The target is the bacterial DNA-binding protein HU.

Target sequence: MNKSELINEVARKTGLSRREAEVGVQTMLDVVSEELSKDGKVTLTGFGTFDVGERKERTGVNPRTGEPIKISATKMPRFKPTRNLRTQVK

Starting binder sequence: SEEEEEEREEIRSEILILSGLALGILSAGASEKAFRFAIELMARIVPLLRKLGSPKADEAERVLNEAKSSPEPESEIVEKMKKTFREVIQ

In silico complex, binder last:
């Protein structure tokens, strides 16, 4: 299921027009994205938490030369599901 | 306490998500269904604002009550609702 198909399902389930569902879903995603850009969290009860995780600096290898290289610490968006959601998948 | 801070974070996140959804829906169009759906979302947001002790709770409730009394989605009340959702997101 892609984003367009998700929007269609939201419109179908709510009775809203596709346009209304589209702008609603997009605005919701935009507020999540903006919160994460501030290092904030979005915690959805019964679903999960969107936050920002950090990958630590580590040593890898240059696949072209085989030499050690330093891989810098990075920040990554992260989703941590709740037990309720994990139970539904199992 | 940590439990109280987690609950407040969940409340803030729910307010943010519901307000983003409602703002997007109303911005796409003010159909009767969109108007009534946004009223339902604001009705969920007002008690959450009160749990946080937000100074925005009283104005949000006044806008909610005015919207509930409105027989149709008139532009003035729709714009008040959008302003309220926008302010709550900030």
């Amino acid at each position: 299921m892609n984003k367009s198909e998700l929007i269609n399902e939201v419109a179908r389930k709510t009775g809203l027009s596709r346009r209304e569902a589209e702008v609603g879903v997009q605005t919701m995603l935009d507020v999540v994205s903006e919160e994460l850009s501030k290092d904030g969290k979005v915690t959805l009860t019964g679903f999960g938490t969107f936050d920002v995780g950090e990958r630590k600096e580590r040593t890898g290898v240059n696949p072209r030369t085989g030499e050690p290289i330093k891989i810098s610490a990075t920040k990554m968006p992260r989703f941590k599901p709740t037990r309720n959601l994990r139970t539904q998948v199992k | 306490s940590e439990e109280e801070e987690e609950e407040r974070e969940e409340i803030r996140s729910e307010i943010l998500i519901l307000s983003g959804l409602a703002l997007g829906i109303l911005s796409a169009g003010a159909s009767e269904k969109a108007f009534r759906f946004a009223i339902e979302l604001m009705a969920r947001i007002v008690p959450l604002l009160r749990k946080l002790g937000s100074p925005k709770a009283d104005e949000a409730e006044r806008v909610l009550n005015e919207a509930k009394s409105s027989p149709e989605p008139e532009s003035e009340i729709v714009e008040k609702m959008k302003k309220t959702f926008r302010e709550v997101i900030q």

Every structure and effect described here is computed, by comparing predicted interfaces, and none is measured.

What happens if the starting binder has serine 13 changed to alanine and leucine 21 to histidine?

Prediction: This candidate is far less likely to bind, by the model, which cannot place it reliably. The starting design, still the current lead, rests Ser13 against target Val42 and Thr43, hydrogen bonding to the Thr43 backbone, and Leu21 against target Gly24. Alanine lacks the hydroxyl and histidine is more polar than leucine, so either could be responsible.

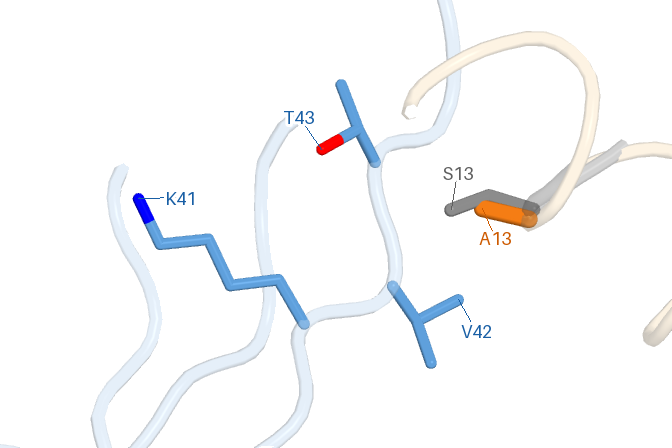
Serine 13 to alanine, overlaid on the earlier pose by target Lys41, Val42 and Thr43, with the old side chain gray, the new one orange and target residues blue. Throughout, dashed lines are the polar contacts of just the one model drawn; a bond that most other predictions lack is treated as absent in the text.

What about glutamate 9 to glutamine with phenylalanine 37 to valine?

Prediction: Predicted affinity increases, and this candidate becomes the current lead. Gln9 keeps glutamate's contact with target Lys41 and adds a hydrogen bond to its backbone, which an amide can donate and a carboxylate cannot. In the binder's second helix, Val37 touches target Leu16, whereas Phe37 touched Thr14. Either substitution may supply the gain.

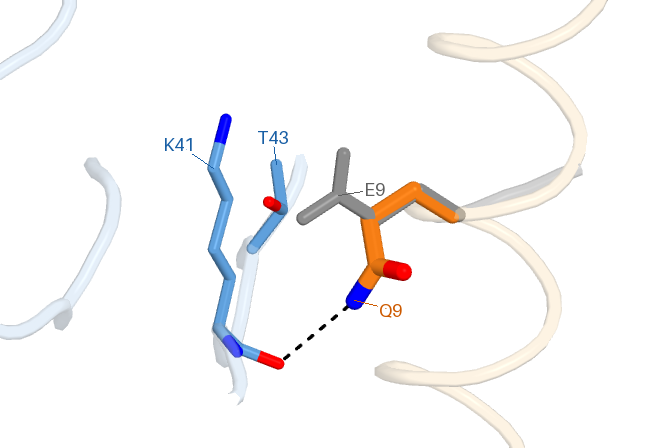
Glutamate 9 to glutamine, beside target Lys41 and Thr43.

How does the current lead respond to isoleucine 17 to valine and alanine 34 to glutamate?

Prediction: Predicted binding is much weaker, with no dependable placement. Binder Ile17 sits against a hydrophobic patch of target Met28, Val42 and Leu44, which the shorter valine may fill less well. Binder Ala34 lies against target Glu20 in the starting design, so glutamate there could bring repulsion.

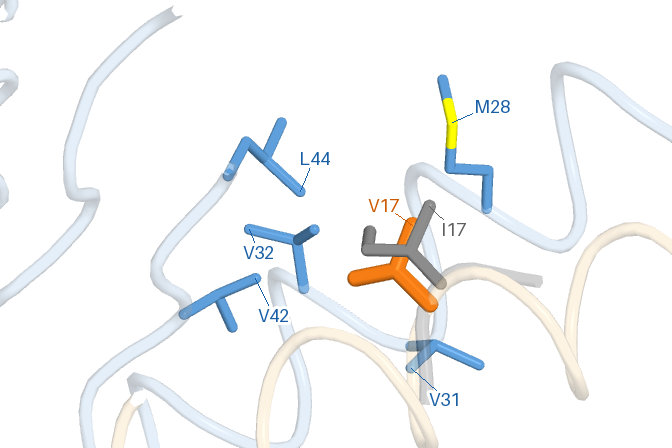
Isoleucine 17 to valine, among target Met28, Val42 and Leu44.

What comes of glutamate 10 to lysine and alanine 28 to valine?

Prediction: Predicted affinity is essentially unchanged, and the current lead stays. Lys10 touches target Thr43 as glutamate did, and Val28 keeps alanine's contacts with target Arg19, Glu20 and Val23. The interface seems to tolerate this charge reversal and modest added bulk.

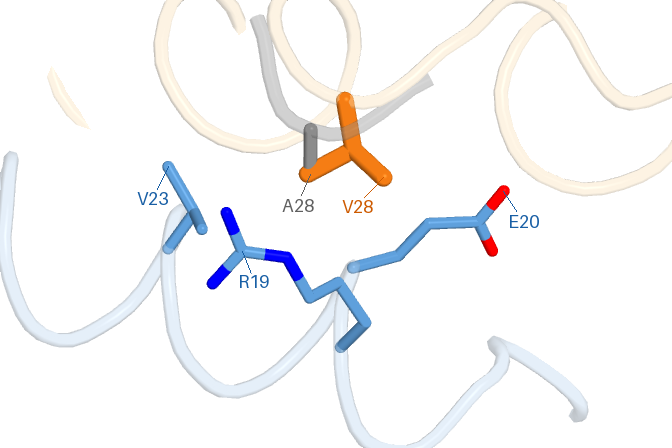
Alanine 28 to valine, against target Arg19, Glu20 and Val23.

What if glutamine 9 goes to arginine and glycine 24 to leucine?

Prediction: The predicted effect is strongly negative, and the binder's position becomes uncertain. Binder Gly24 only grazes target Val23, Gly24 and Thr27, but the helices may pass too closely there to admit leucine. Arg9 also replaces a hydrogen-bonding amide with a positive charge near target Lys41.

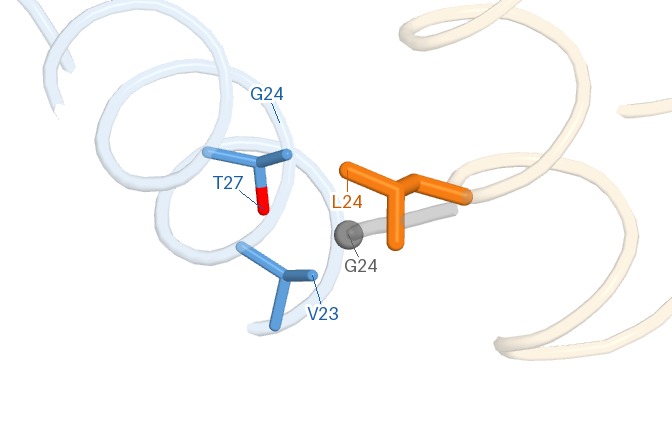
Glycine 24 to leucine, facing target Val23, Gly24 and Thr27.

How do glutamate 10 to aspartate and serine 13 to lysine fare?

Prediction: This is a far poorer predicted binder, and the model finds no convincing arrangement for it. Both original residues touch target Thr43. Aspartate shortens the reach of position 10, while lysine may be too long for the spot where Ser13 meets the target strand's backbone.

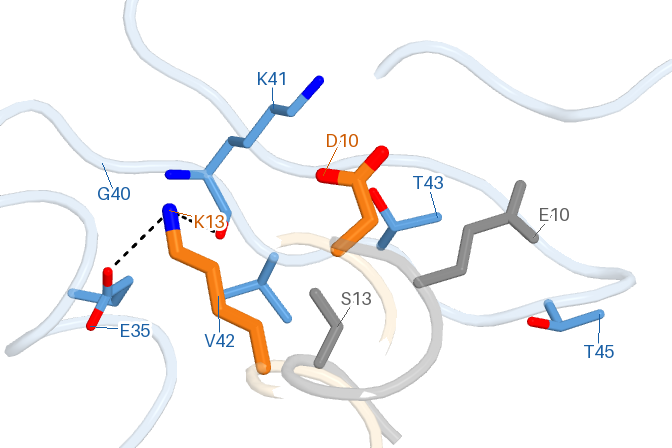
Serine 13 to lysine and glutamate 10 to aspartate, near target Lys41, Val42 and Thr43.

What follows from alanine 28 to tryptophan and lysine 33 to serine?

Prediction: Predicted affinity decreases sharply, leaving no trustworthy pose. Tryptophan may overcrowd target Arg19, Glu20 and Val23, where alanine and valine both fit. Serine is also probably too short to preserve the contacts of binder Lys33 with the target loop at Gly15 and Leu16.

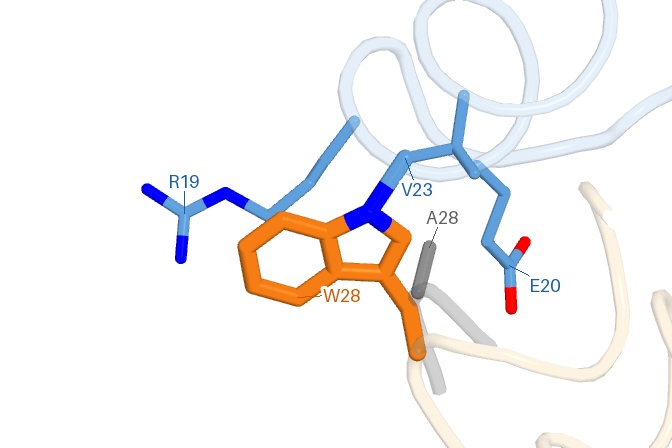
Alanine 28 to tryptophan, by target Arg19, Glu20 and Val23.

What is the effect of glutamate 6 to tryptophan and glutamine 9 to aspartate?

Prediction: The predicted effect is negative. Glu6 has no stable partner on the target, and Trp6 merely brushes target Thr43. Asp9 forms a salt bridge with target Lys41 but gives up glutamine's hydrogen bond to the backbone. That trade may be unfavorable, though the tryptophan could also contribute.

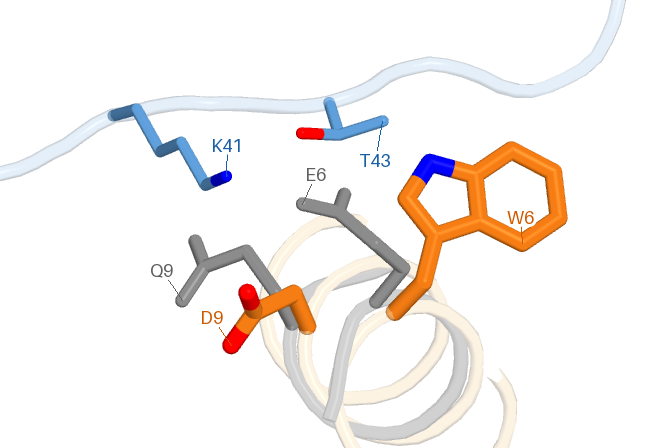
Glutamine 9 to aspartate and glutamate 6 to tryptophan, near target Lys41 and Thr43.

And glutamate 6 to aspartate together with glutamate 10 to aspartate?

Prediction: The candidate is less likely to bind, by the model. Binder position 6 still makes no lasting contact, and position 10 still touches target Thr43, so the contacts do not explain the drop. Aspartate favors helices less than glutamate does, which might unsettle the binder's first helix.

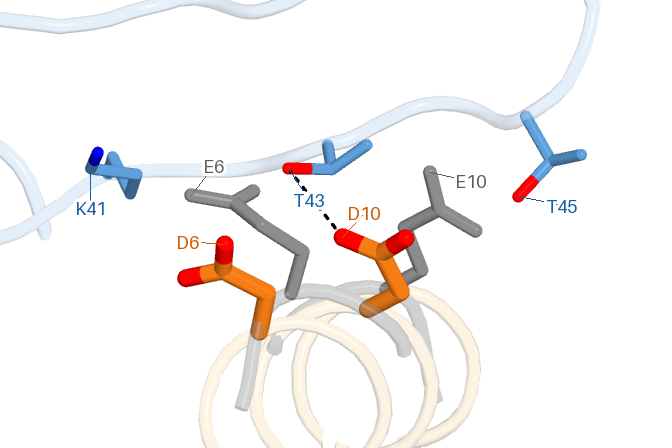
Glutamates 6 and 10 to aspartate, near target Lys41, Thr43 and Thr45.

What do glutamate 6 to tyrosine and leucine 16 to tryptophan do?

Prediction: Predicted binding is far weaker. Binder Leu16 lies against target Val31 and Glu35, whereas Trp16 retains only Glu35, suggesting that the large ring fits poorly against the target helix. Tyr6, replacing an unengaged glutamate, only skims target Thr43 and Thr49.

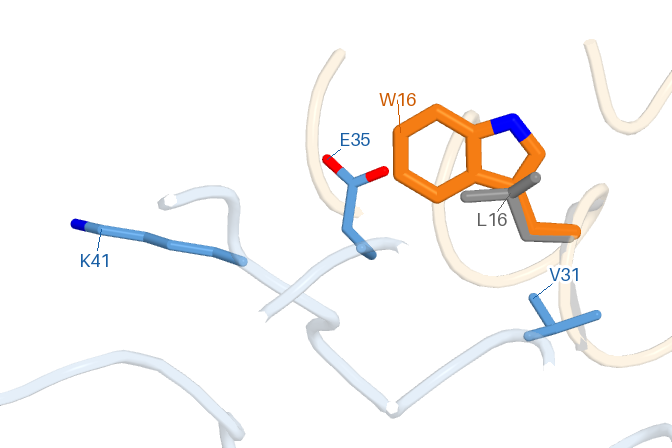
Leucine 16 to tryptophan, beside target Val31, Glu35 and Lys41.

What happens with leucine 21 to phenylalanine and glycine 24 to alanine?

Prediction: Predicted affinity decreases. Phe21 extends leucine's contact with target Gly24 to Leu16 and Met28, and Ala24 presses on target Val23 and Thr27, which glycine hardly touched. Elsewhere, binder Ile17 gains target Val31 and binder Ile25 gains Glu20, but binder Ala28 loses Arg19 and binder Ile89 loses Val31. The added bulk seems to shift the binder's seating.

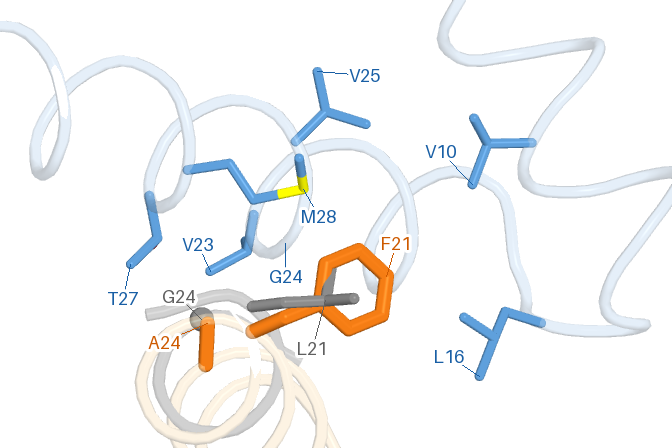
Leucine 21 to phenylalanine and glycine 24 to alanine, against target Leu16, Val23, Gly24, Thr27 and Met28.

How about glutamate 10 to aspartate with leucine 16 to isoleucine?

Prediction: This is a poorer predicted binder. Asp10 adds a hydrogen bond to its existing contact with target Thr43, and Ile16 keeps leucine's partners, target Val31 and Glu35. The contacts offer no explanation, although both new residues suit a helix less well than those they replace.

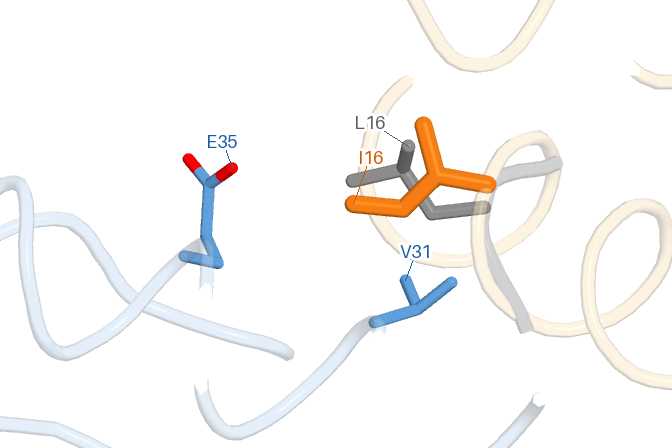
Leucine 16 to isoleucine, next to target Val31 and Glu35.

What results from leucine 21 to phenylalanine and lysine 33 to arginine?

Prediction: Predicted binding is stronger, making this candidate the current lead. Where leucine touched target Gly24, Phe21 also reaches Val10, Leu16 and Val25, a hydrophobic surface suited to a flat ring. Arg33 keeps lysine's contact with target Leu16 and trades the one with Gly15 for a hydrogen bond to the Thr14 backbone. The earlier Phe21 candidate had Ala24 and Lys33, so the difference may come from keeping glycine, adding arginine, or both.

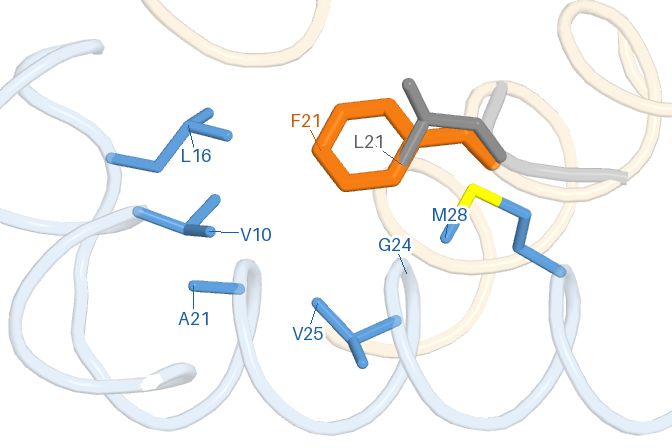
Leucine 21 to phenylalanine, among target Val10, Leu16, Gly24 and Val25.

What about serine 69 to glycine and serine 75 to proline?

Prediction: The predicted effect is neutral, and the current lead is kept. These positions, in the binder's third and fourth helices, make no consistent contact with the target before or after, which probably explains the indifference.

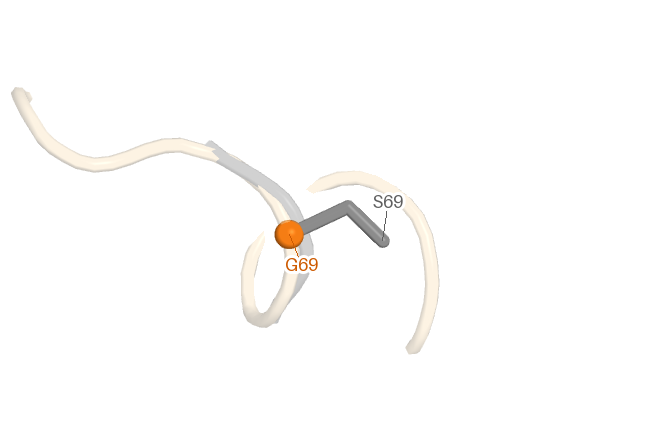
Serine 69 to glycine, with no target residue close enough to draw.

What if leucine 16 goes to alanine and glycine 24 to leucine?

Prediction: By the model, the candidate is much less likely to bind, and its placement is unreliable. Alanine removes most of the side chain that meets target Val31 and Glu35. Binder Leu24 may again crowd the target helix, though the two effects cannot be separated.

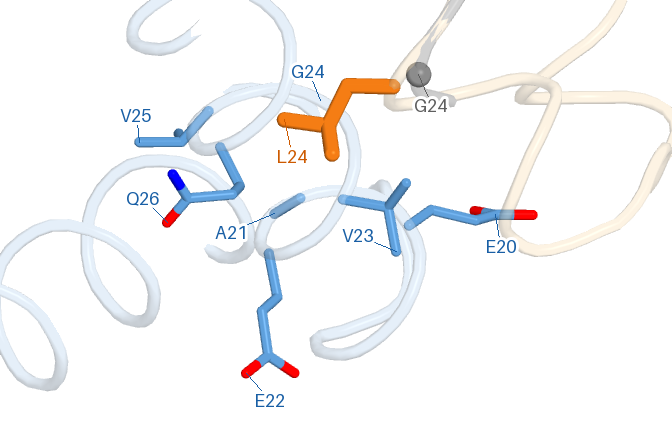
Glycine 24 to leucine, overlaid on the earlier pose by target Glu20, Val23 and Gly24.

How do serine 13 to methionine and phenylalanine 21 to alanine turn out?

Prediction: Predicted affinity falls steeply, and the model settles on no clear pose. Methionine is bulkier than serine and lacks its hydroxyl for bonding to the target Thr43 backbone. Alanine removes the ring covering target Val10, Leu16, Gly24 and Val25, so both ends of the interface may suffer.

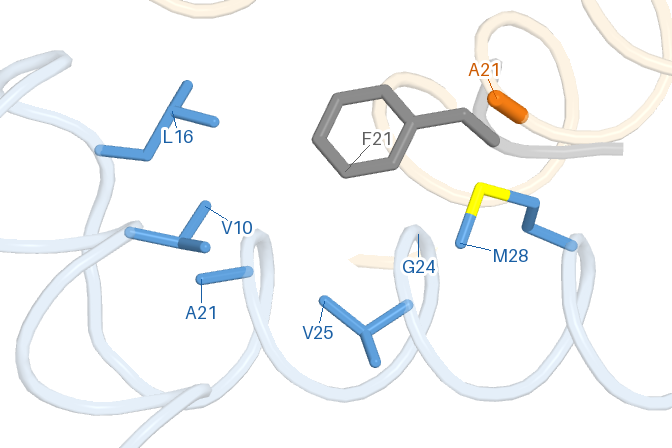
Phenylalanine 21 to alanine, facing target Val10, Leu16, Gly24 and Val25.

What comes of serine 13 to aspartate and arginine 33 to histidine?

Prediction: The predicted effect is heavily negative. Asp13 keeps serine's contacts, and His33 keeps arginine's while adding target Gly15. However, binder Gln9 loses its hydrogen bond to the target Lys41 backbone, and binder Leu16 loses target Glu35. A charge against the target strand may disturb these neighbors, though histidine could share the blame.

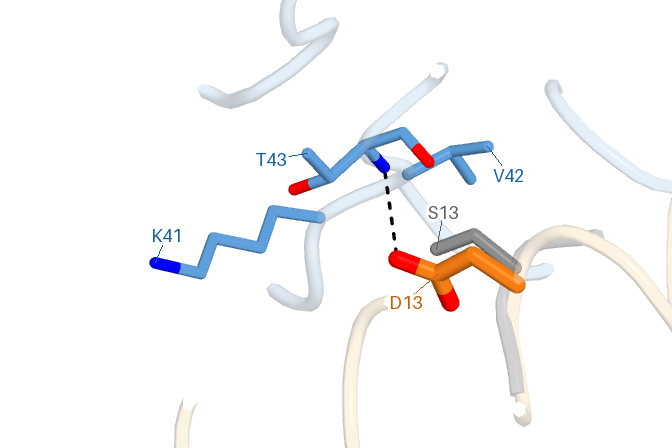
Serine 13 to aspartate, against target Lys41, Val42 and Thr43.

What is the result of leucine 16 to phenylalanine and glycine 24 to serine?

Prediction: This is a much poorer predicted binder, which the model cannot position with confidence. Phenylalanine may fit less well than leucine against target Val31 and Glu35. Serine adds a polar side chain where glycine skims target Val23, Gly24 and Thr27, apparently with little room.

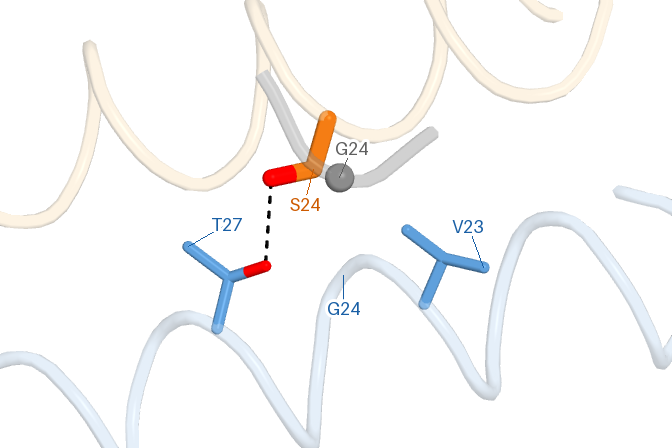
Glycine 24 to serine, opposite target Val23, Gly24 and Thr27.

And alanine 28 to lysine with arginine 33 to glutamate?

Prediction: Predicted binding is considerably weaker. Binder Ala28 nestles against target Arg19, Glu20 and Val23 and makes a backbone hydrogen bond with Arg19. Lys28 loses these contacts and brings a like charge near Arg19, probably causing repulsion. Glu33 touches only target Gly15, giving up Leu16 and the Thr14 hydrogen bond, and binder Ile89 loses target Val31.

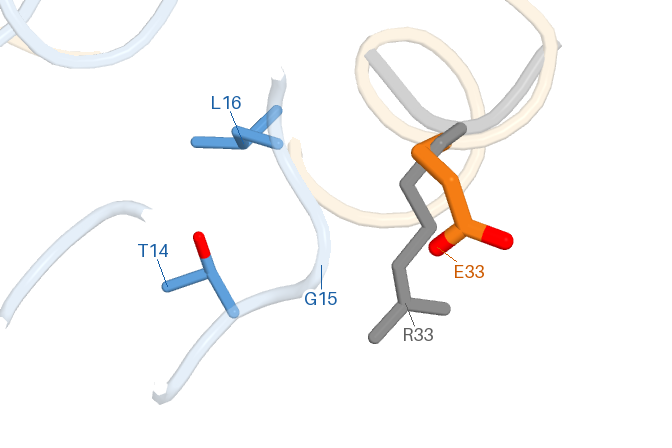
Arginine 33 to glutamate, by target Thr14, Gly15 and Leu16.

The best design overall carries glutamate 9 to glutamine, leucine 21 to phenylalanine, lysine 33 to arginine and phenylalanine 37 to valine. It is a far better predicted binder than the starting design, with a confidently modelled interface.

Final sequence: SEEEEEERQEIRSEILILSGFALGILSAGASERAFRVAIELMARIVPLLRKLGSPKADEAERVLNEAKSSPEPESEIVEKMKKTFREVIQ

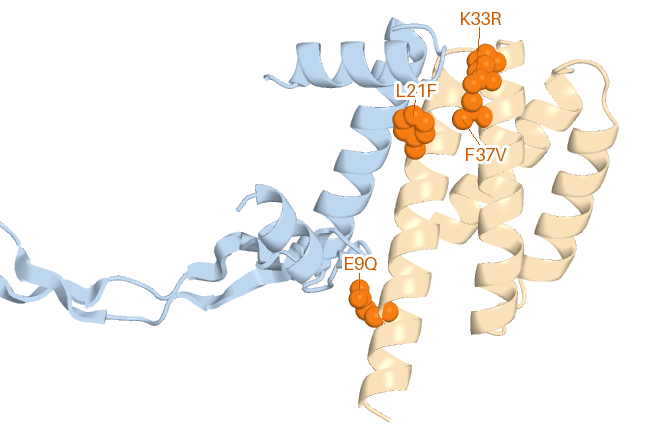
The whole final complex, with the target pale blue, the binder pale orange and side chains that differ from the start as orange spheres.

What does this target want from a binder?

The predictions favor an interface carried mainly by the binder's first helix, although paired substitutions leave individual contributions uncertain. Along the target's Lys41 to Thr43 stretch, they favor neutral hydrogen bonders, Gln9 and the small Ser13, with a long side chain such as glutamate or lysine at 10. The hydrophobic center calls for binder Leu16 against target Val31, Ile17 against Met28, Val42 and Leu44, and Phe21 over Val10, Leu16, Gly24 and Val25, supported by binder Ile25 and Ile89.

Opposite target Val23, the model prefers glycine at binder position 24 and a small, uncharged residue at 28. Binder Ser31 hydrogen bonds to target Glu20, and Arg33 to the Thr14 backbone. The predictions argue against any side chain at 24, bulk or charge at 13, replacing leucine at 16, aspartate at 10, and large or positive residues at 28 beside target Arg19.